Q: A histidine on a helix marks the site where a nanobody meets this target, an MmcQ/YjbR family DNA-binding protein from Armatimonadota.

The target sequence is: MTTLDDIRQICAKLPGAVEGEGRFGFSVEVKGKAKGFLWSWLERVEPKKARVVNEGVIAIVVPNLTAKELIKESNPPYWVEDPHYNGYPAIIVRLSHIKPEEIEDLIIEGWRAKASKQLLAQWVEN

The starting nanobody is: QWQLVESGGGLVQAGGSLRLSCTASGFTFSLFEIGWYRQTAGNEREWVAFIAFNGNTNYADSVKGRFTISRDNAKNTVYLQMNSLKPEDTAVYYCAAEVIFSPEPPYYWGQGTPVTVSS

How should I read the results?

A: Every structure and binding effect here is computed, and none is measured. Numbering is sequential along each chain and follows no antibody scheme. Each candidate alters the binder and is compared with the parent sequence, the best design so far.

Q: What does Asn56→Tyr do?

A: Asn56, in CDR2, has no steady contact with the target. The candidate is predicted to bind better and becomes the parent sequence. Tyr56 rests against target Pro83 and His84, probably reaching a surface the shorter asparagine cannot. Nearby, binder Phe53 meets target Tyr88, and binder Asn54 gains hydrogen bonds to the target backbone.

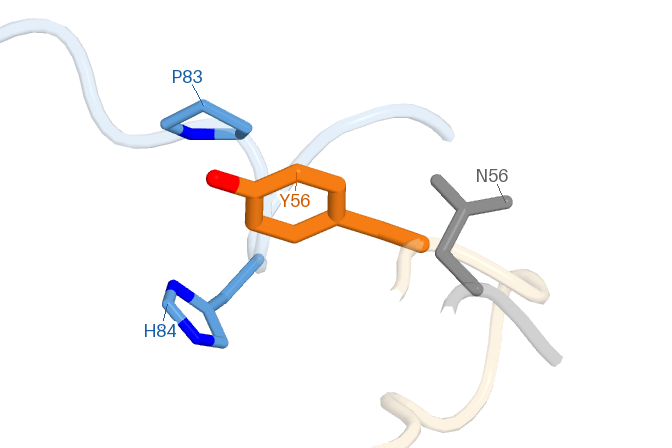
Asn56→Tyr beside target Pro83 and His84, with the old side chain gray, the new one orange and target residues blue. Dashes in these pictures mark polar contacts in a single prediction; only those that persist from model to model count as bonds in the text.

Q: And Glu104→Phe, in CDR3?

A: Glu104 only grazes target Gly22 and Arg23. Predicted affinity decreases sharply, and no reliable binding pose emerges. Such light contacts do not explain the loss.

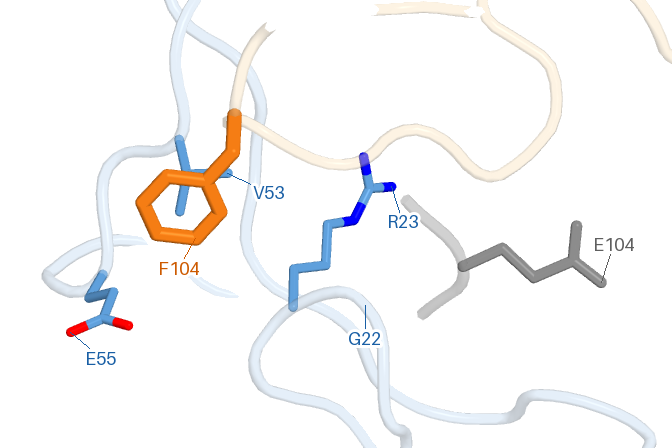
Glu104→Phe, overlaid on the parent's pose, with target Gly22, Arg23, Val53 and Glu55.

Q: What about Glu98→Phe?

A: Glu98, also in CDR3, lies against target Leu42 and forms a salt bridge with target Arg51. This candidate is predicted to bind far worse and cannot be placed with confidence. Losing the charge pair is a plausible cause.

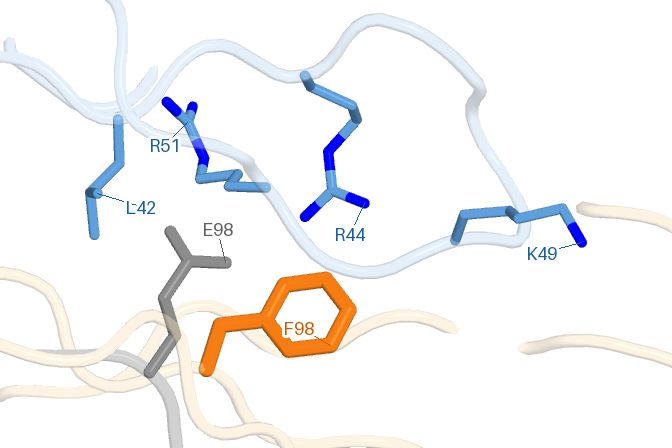
Glu98→Phe with target Leu42, Arg44, Lys49 and Arg51.

Q: How does Pro105→Asp fare?

A: This CDR3 proline touches target Gly22. The substitution is predicted to impair binding severely, leaving the pose uncertain. Proline restricts the backbone, so it may hold the loop in a shape that aspartate does not.

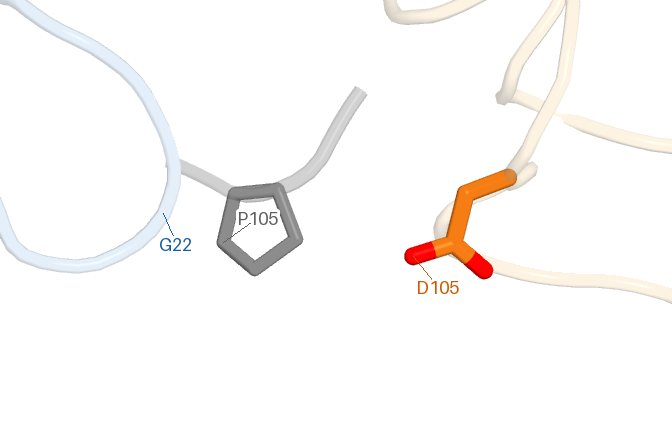
Pro105→Asp, overlaid on the parent's pose, with target Gly22.

Q: What happens with Phe101→Leu?

A: Phe101 in CDR3 nestles among target Trp39, Tyr85 and Tyr88. The candidate is far inferior by the score, with no dependable pose. Leucine is hydrophobic too, but this aromatic cluster probably needs the broad, flat face of a ring.

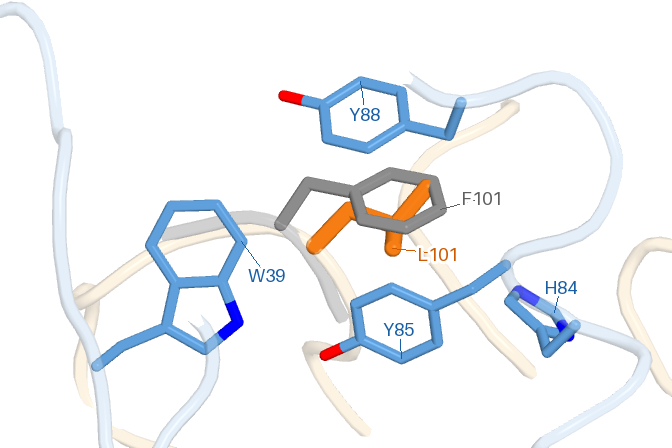
Phe101→Leu with target Trp39, His84, Tyr85 and Tyr88.

Q: Back in CDR2, what of Phe50→Asp?

A: Phe50 leans on target His84. Predicted affinity increases, and Asp50 joins Tyr56 in the parent sequence. The aspartate forms salt bridges with target Arg44 and Arg51, suggesting that this basic patch prefers an acid to a ring. Target His84 loses its contact with binder Ile100 but picks up binder Ala52 and Asn58.

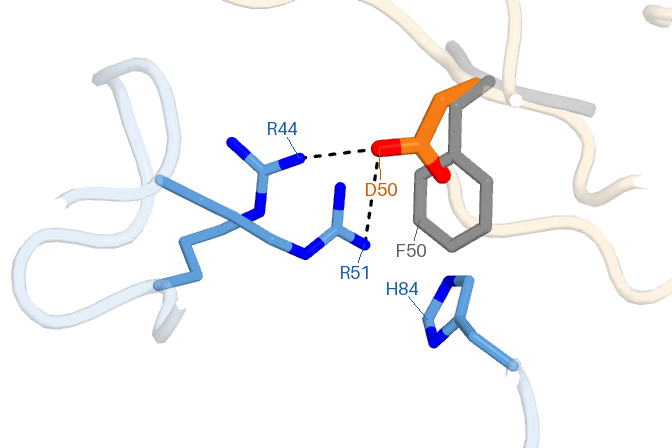
Phe50→Asp with target Arg44, Arg51 and His84.

Q: And Asp50→Trp at the same position?

A: Asp50 pairs with those target arginines. With tryptophan, the nanobody is predicted to bind much more weakly. The ring lies against target Arg44 and His84, but the salt bridges from this position vanish, as do some contacts from binder framework residues Tyr37 and Trp47. Bulk apparently cannot replace charge here.

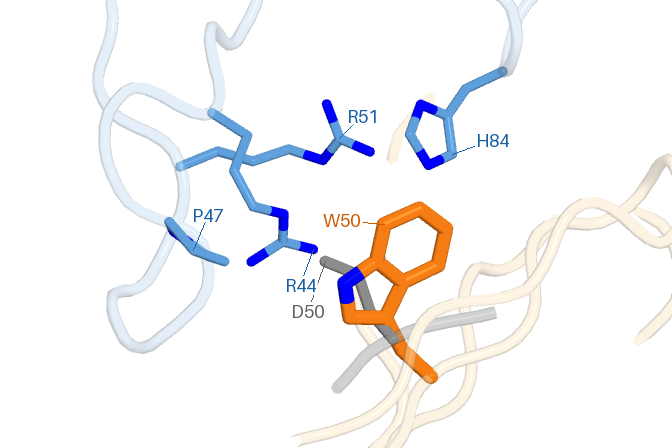
Asp50→Trp with target Arg44, Pro47, Arg51 and His84.

Q: What does Ser102→Val change?

A: Ser102 in CDR3 has a backbone hydrogen bond with target Arg23. The candidate is predicted to bind far worse. Valine keeps that bond, but neighboring binder Pro103 loses its own to the same arginine. The branched side chain may distort the loop.

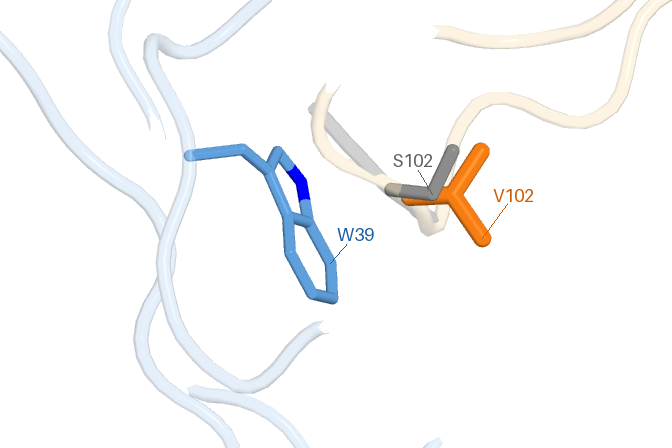
Ser102→Val with target Trp39.

Q: What about the reversal, Tyr56→Asn?

A: Tyr56 covers target Pro83 and His84. Reverting is predicted to impair binding, so tyrosine stays. Asparagine again finds no steady partner, and binder Ala52 and Asn58 lose hold of target His84. The ring likely helps seat the surrounding CDR2.

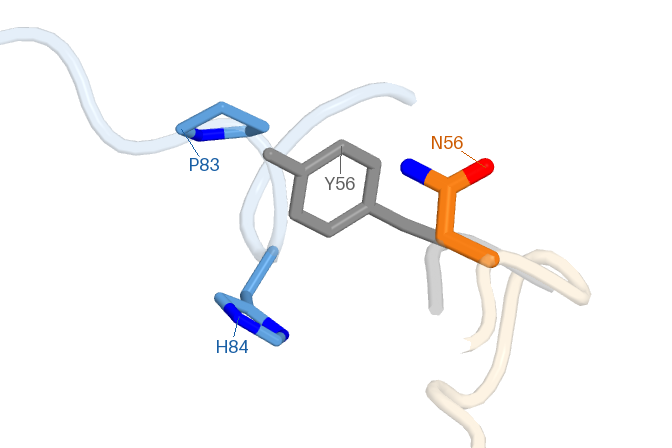
Tyr56→Asn with target Pro83 and His84.

Q: How does Pro103→Ser compare?

A: Pro103 in CDR3 sits against target Gly20, Gly25 and Trp39, and its backbone bonds to that of target Arg23. Predicted affinity is about unchanged, and the parent sequence keeps proline. Serine touches target Arg23 and Gly25 and makes main-chain hydrogen bonds with target Gly22 and Arg23, which may offset the lost packing.

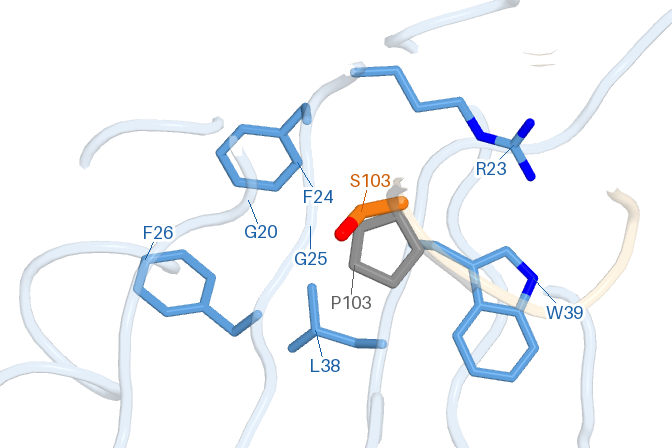
Pro103→Ser with target residues including Gly20, Arg23, Gly25 and Trp39.

Q: What is the effect of Glu98→Gln?

A: Glu98 contacts target Leu42 and pairs with target Arg51. Predicted affinity decreases greatly. Glutamine still touches the leucine but loses the arginine, and salt bridges from binder Glu44 to target Lys49 and from binder Asp50 to target Arg51 also disappear. Since glutamine is nearly the same size, charge is probably what matters.

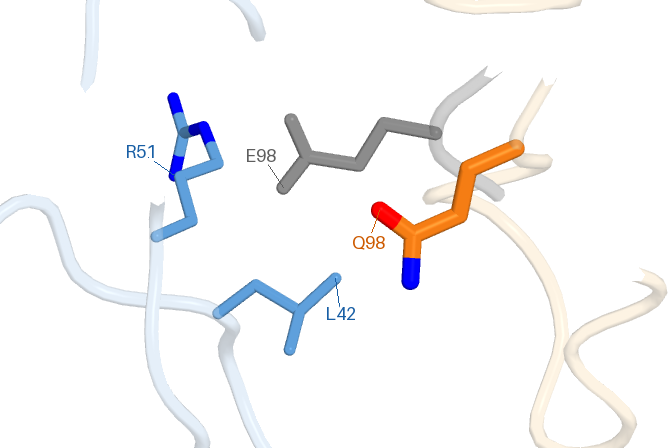
Glu98→Gln with target Leu42 and Arg51.

Q: And Asn54→Tyr?

A: Asn54 in CDR2 hydrogen-bonds to the backbone of target Pro83 and Asn86. The candidate is predicted to bind far more weakly. Tyrosine makes no lasting target contact, presumably because its long ring cannot reproduce the bonds of a compact amide.

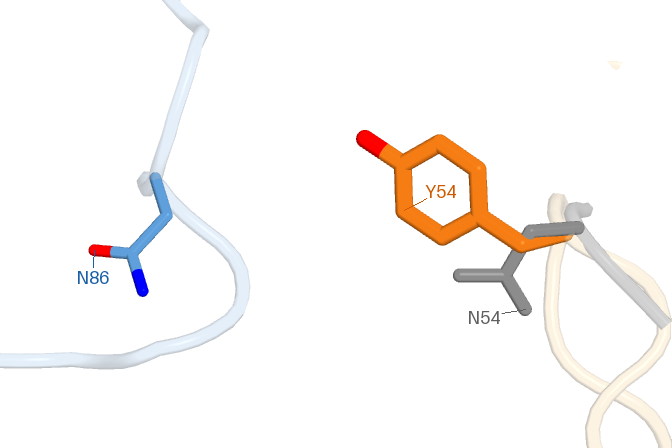
Asn54→Tyr with target Asn86, the old binder overlaid on the new pose.

Q: What comes of Glu104→Tyr?

A: Glu104 skims target Gly22 and Arg23. This candidate is inferior by the score. Tyrosine merely brushes target Glu21, Arg23 and Ala34, while binder Glu98 loses packing against target Leu42 and Arg51. Both aromatic replacements lose ground, perhaps because an acid better suits a lightly contacted position near a basic site.

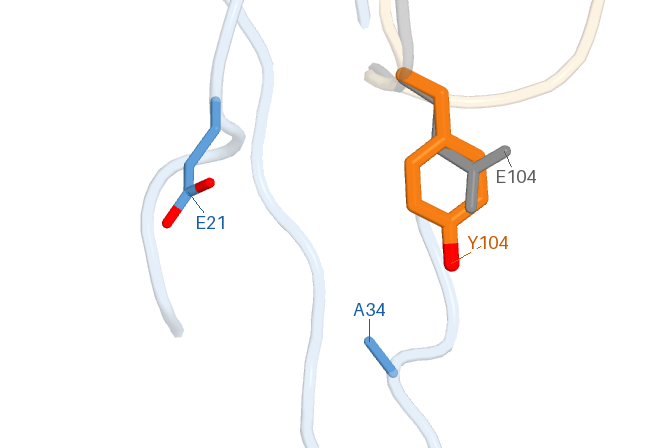
Glu104→Tyr with target Glu21 and Ala34.

Q: What about Pro103→Leu?

A: Pro103 fits against target Gly20, Gly25 and Trp39, with its backbone bond to target Arg23. Leucine is predicted to bind worse. It touches target Gly25 and Phe26, but both it and binder Ile100 lack the backbone bonds to that arginine. Given that serine is tolerated, the space seems to suit a small residue.

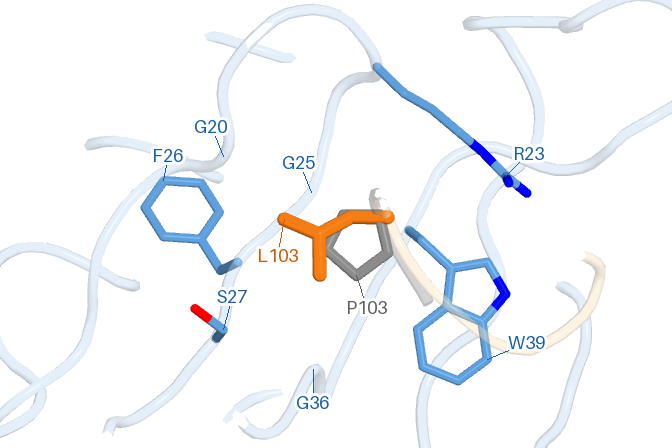
Pro103→Leu with target residues including Arg23, Gly25, Phe26 and Trp39.

Q: How does Asn54→Leu do?

A: Asn54 bonds to the target main chain at Pro83 and Asn86. The substitution is predicted to impair binding greatly. Leucine has no stable contact, and binder Ala52 parts from target His84. Although similar in size to asparagine, its side chain cannot donate hydrogen bonds, which likely accounts for the loss.

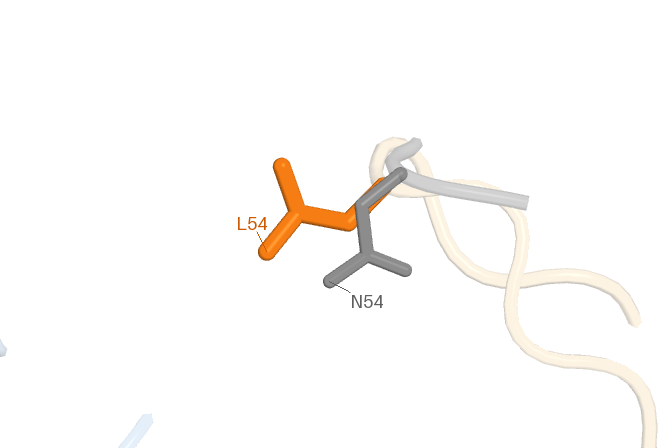
Asn54→Leu, the old binder overlaid on the new pose, with no target residue close enough to draw.

Q: And Asn54→Phe?

A: This replaces the same amide, bonded to target Pro83 and Asn86. The candidate is predicted to bind far worse. Phenylalanine hardly reaches target Asn86, and binder Ala52, Phe53 and Asn58 all lose contacts. Every replacement here points to the asparagine's hydrogen bonds as an anchor for CDR2.

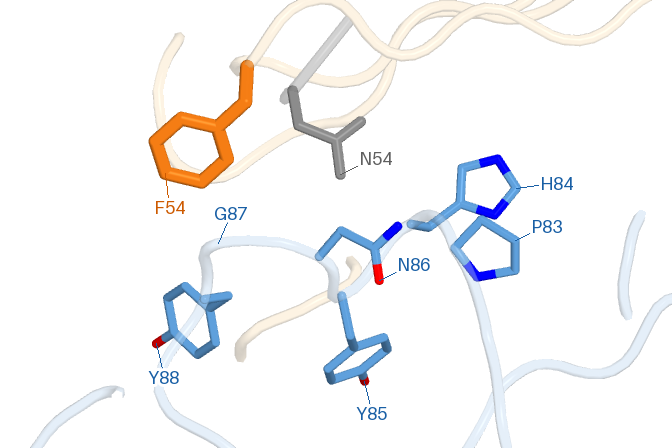
Asn54→Phe with target residues including Pro83, His84, Asn86 and Tyr88.

Q: What does Asn58→Glu do?

A: Asn58 in CDR2 hydrogen-bonds to target His84. The candidate is predicted to bind much more tightly and becomes the parent sequence. Glu58 keeps a hydrogen bond to the histidine, lies against it and adds a salt bridge with target Arg44. Binder Asp50 gives up its bridge to target Arg51, but a longer, acidic side chain serving both partners seems to outweigh that.

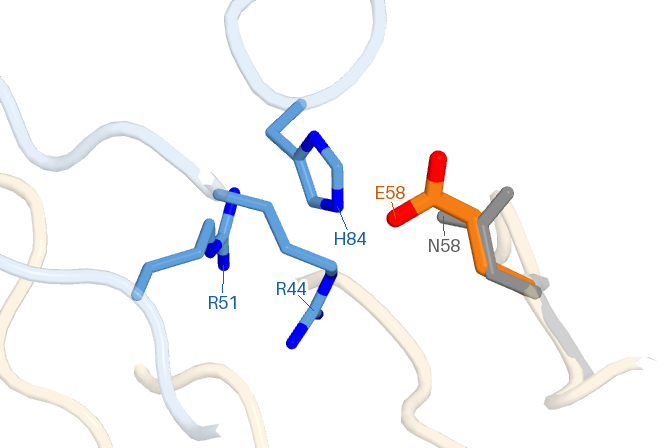
Asn58→Glu with target Arg44, Arg51 and His84.

Q: Which design is best overall?

A: The one carrying Phe50→Asp + Asn56→Tyr + Asn58→Glu, all in CDR2. It is predicted to bind far better than the start, and its interface is modelled with confidence.

Its sequence is: QWQLVESGGGLVQAGGSLRLSCTASGFTFSLFEIGWYRQTAGNEREWVADIAFNGYTEYADSVKGRFTISRDNAKNTVYLQMNSLKPEDTAVYYCAAEVIFSPEPPYYWGQGTPVTVSS

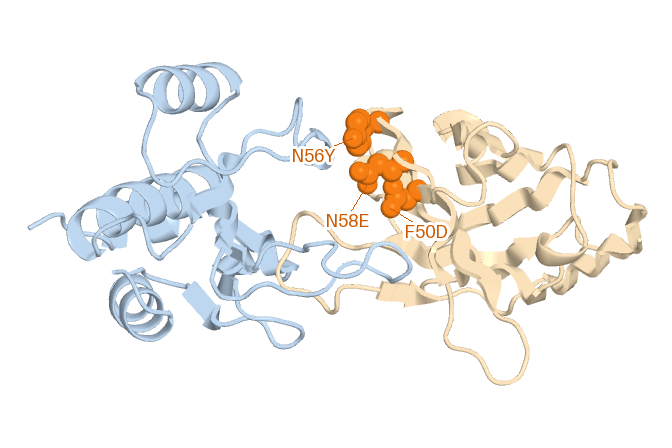
The final complex, with the target pale blue, the binder pale orange and the substituted side chains as orange spheres.

Q: So what does this target want from a binder?

A: The predictions favor acids facing its basic loop: binder Asp50 and Glu58 at target Arg44, binder Glu33 and Glu98 at target Arg51, and binder Glu44 at target Lys49. They favor rings in particular places, with binder Tyr56 over target Pro83 and His84, and binder Phe101 among target Trp39, Tyr85 and Tyr88. They also favor binder Asn54 for bonding to the target backbone, and a CDR3 that follows target Arg23 with Ser102, a small residue at 103 and Pro105.

On the binder, they argue against removing the acid at 50 or 98, putting hydrophobic or aromatic side chains at 54, trading the ring at 101 for leucine, and adding bulk at 102 to 104.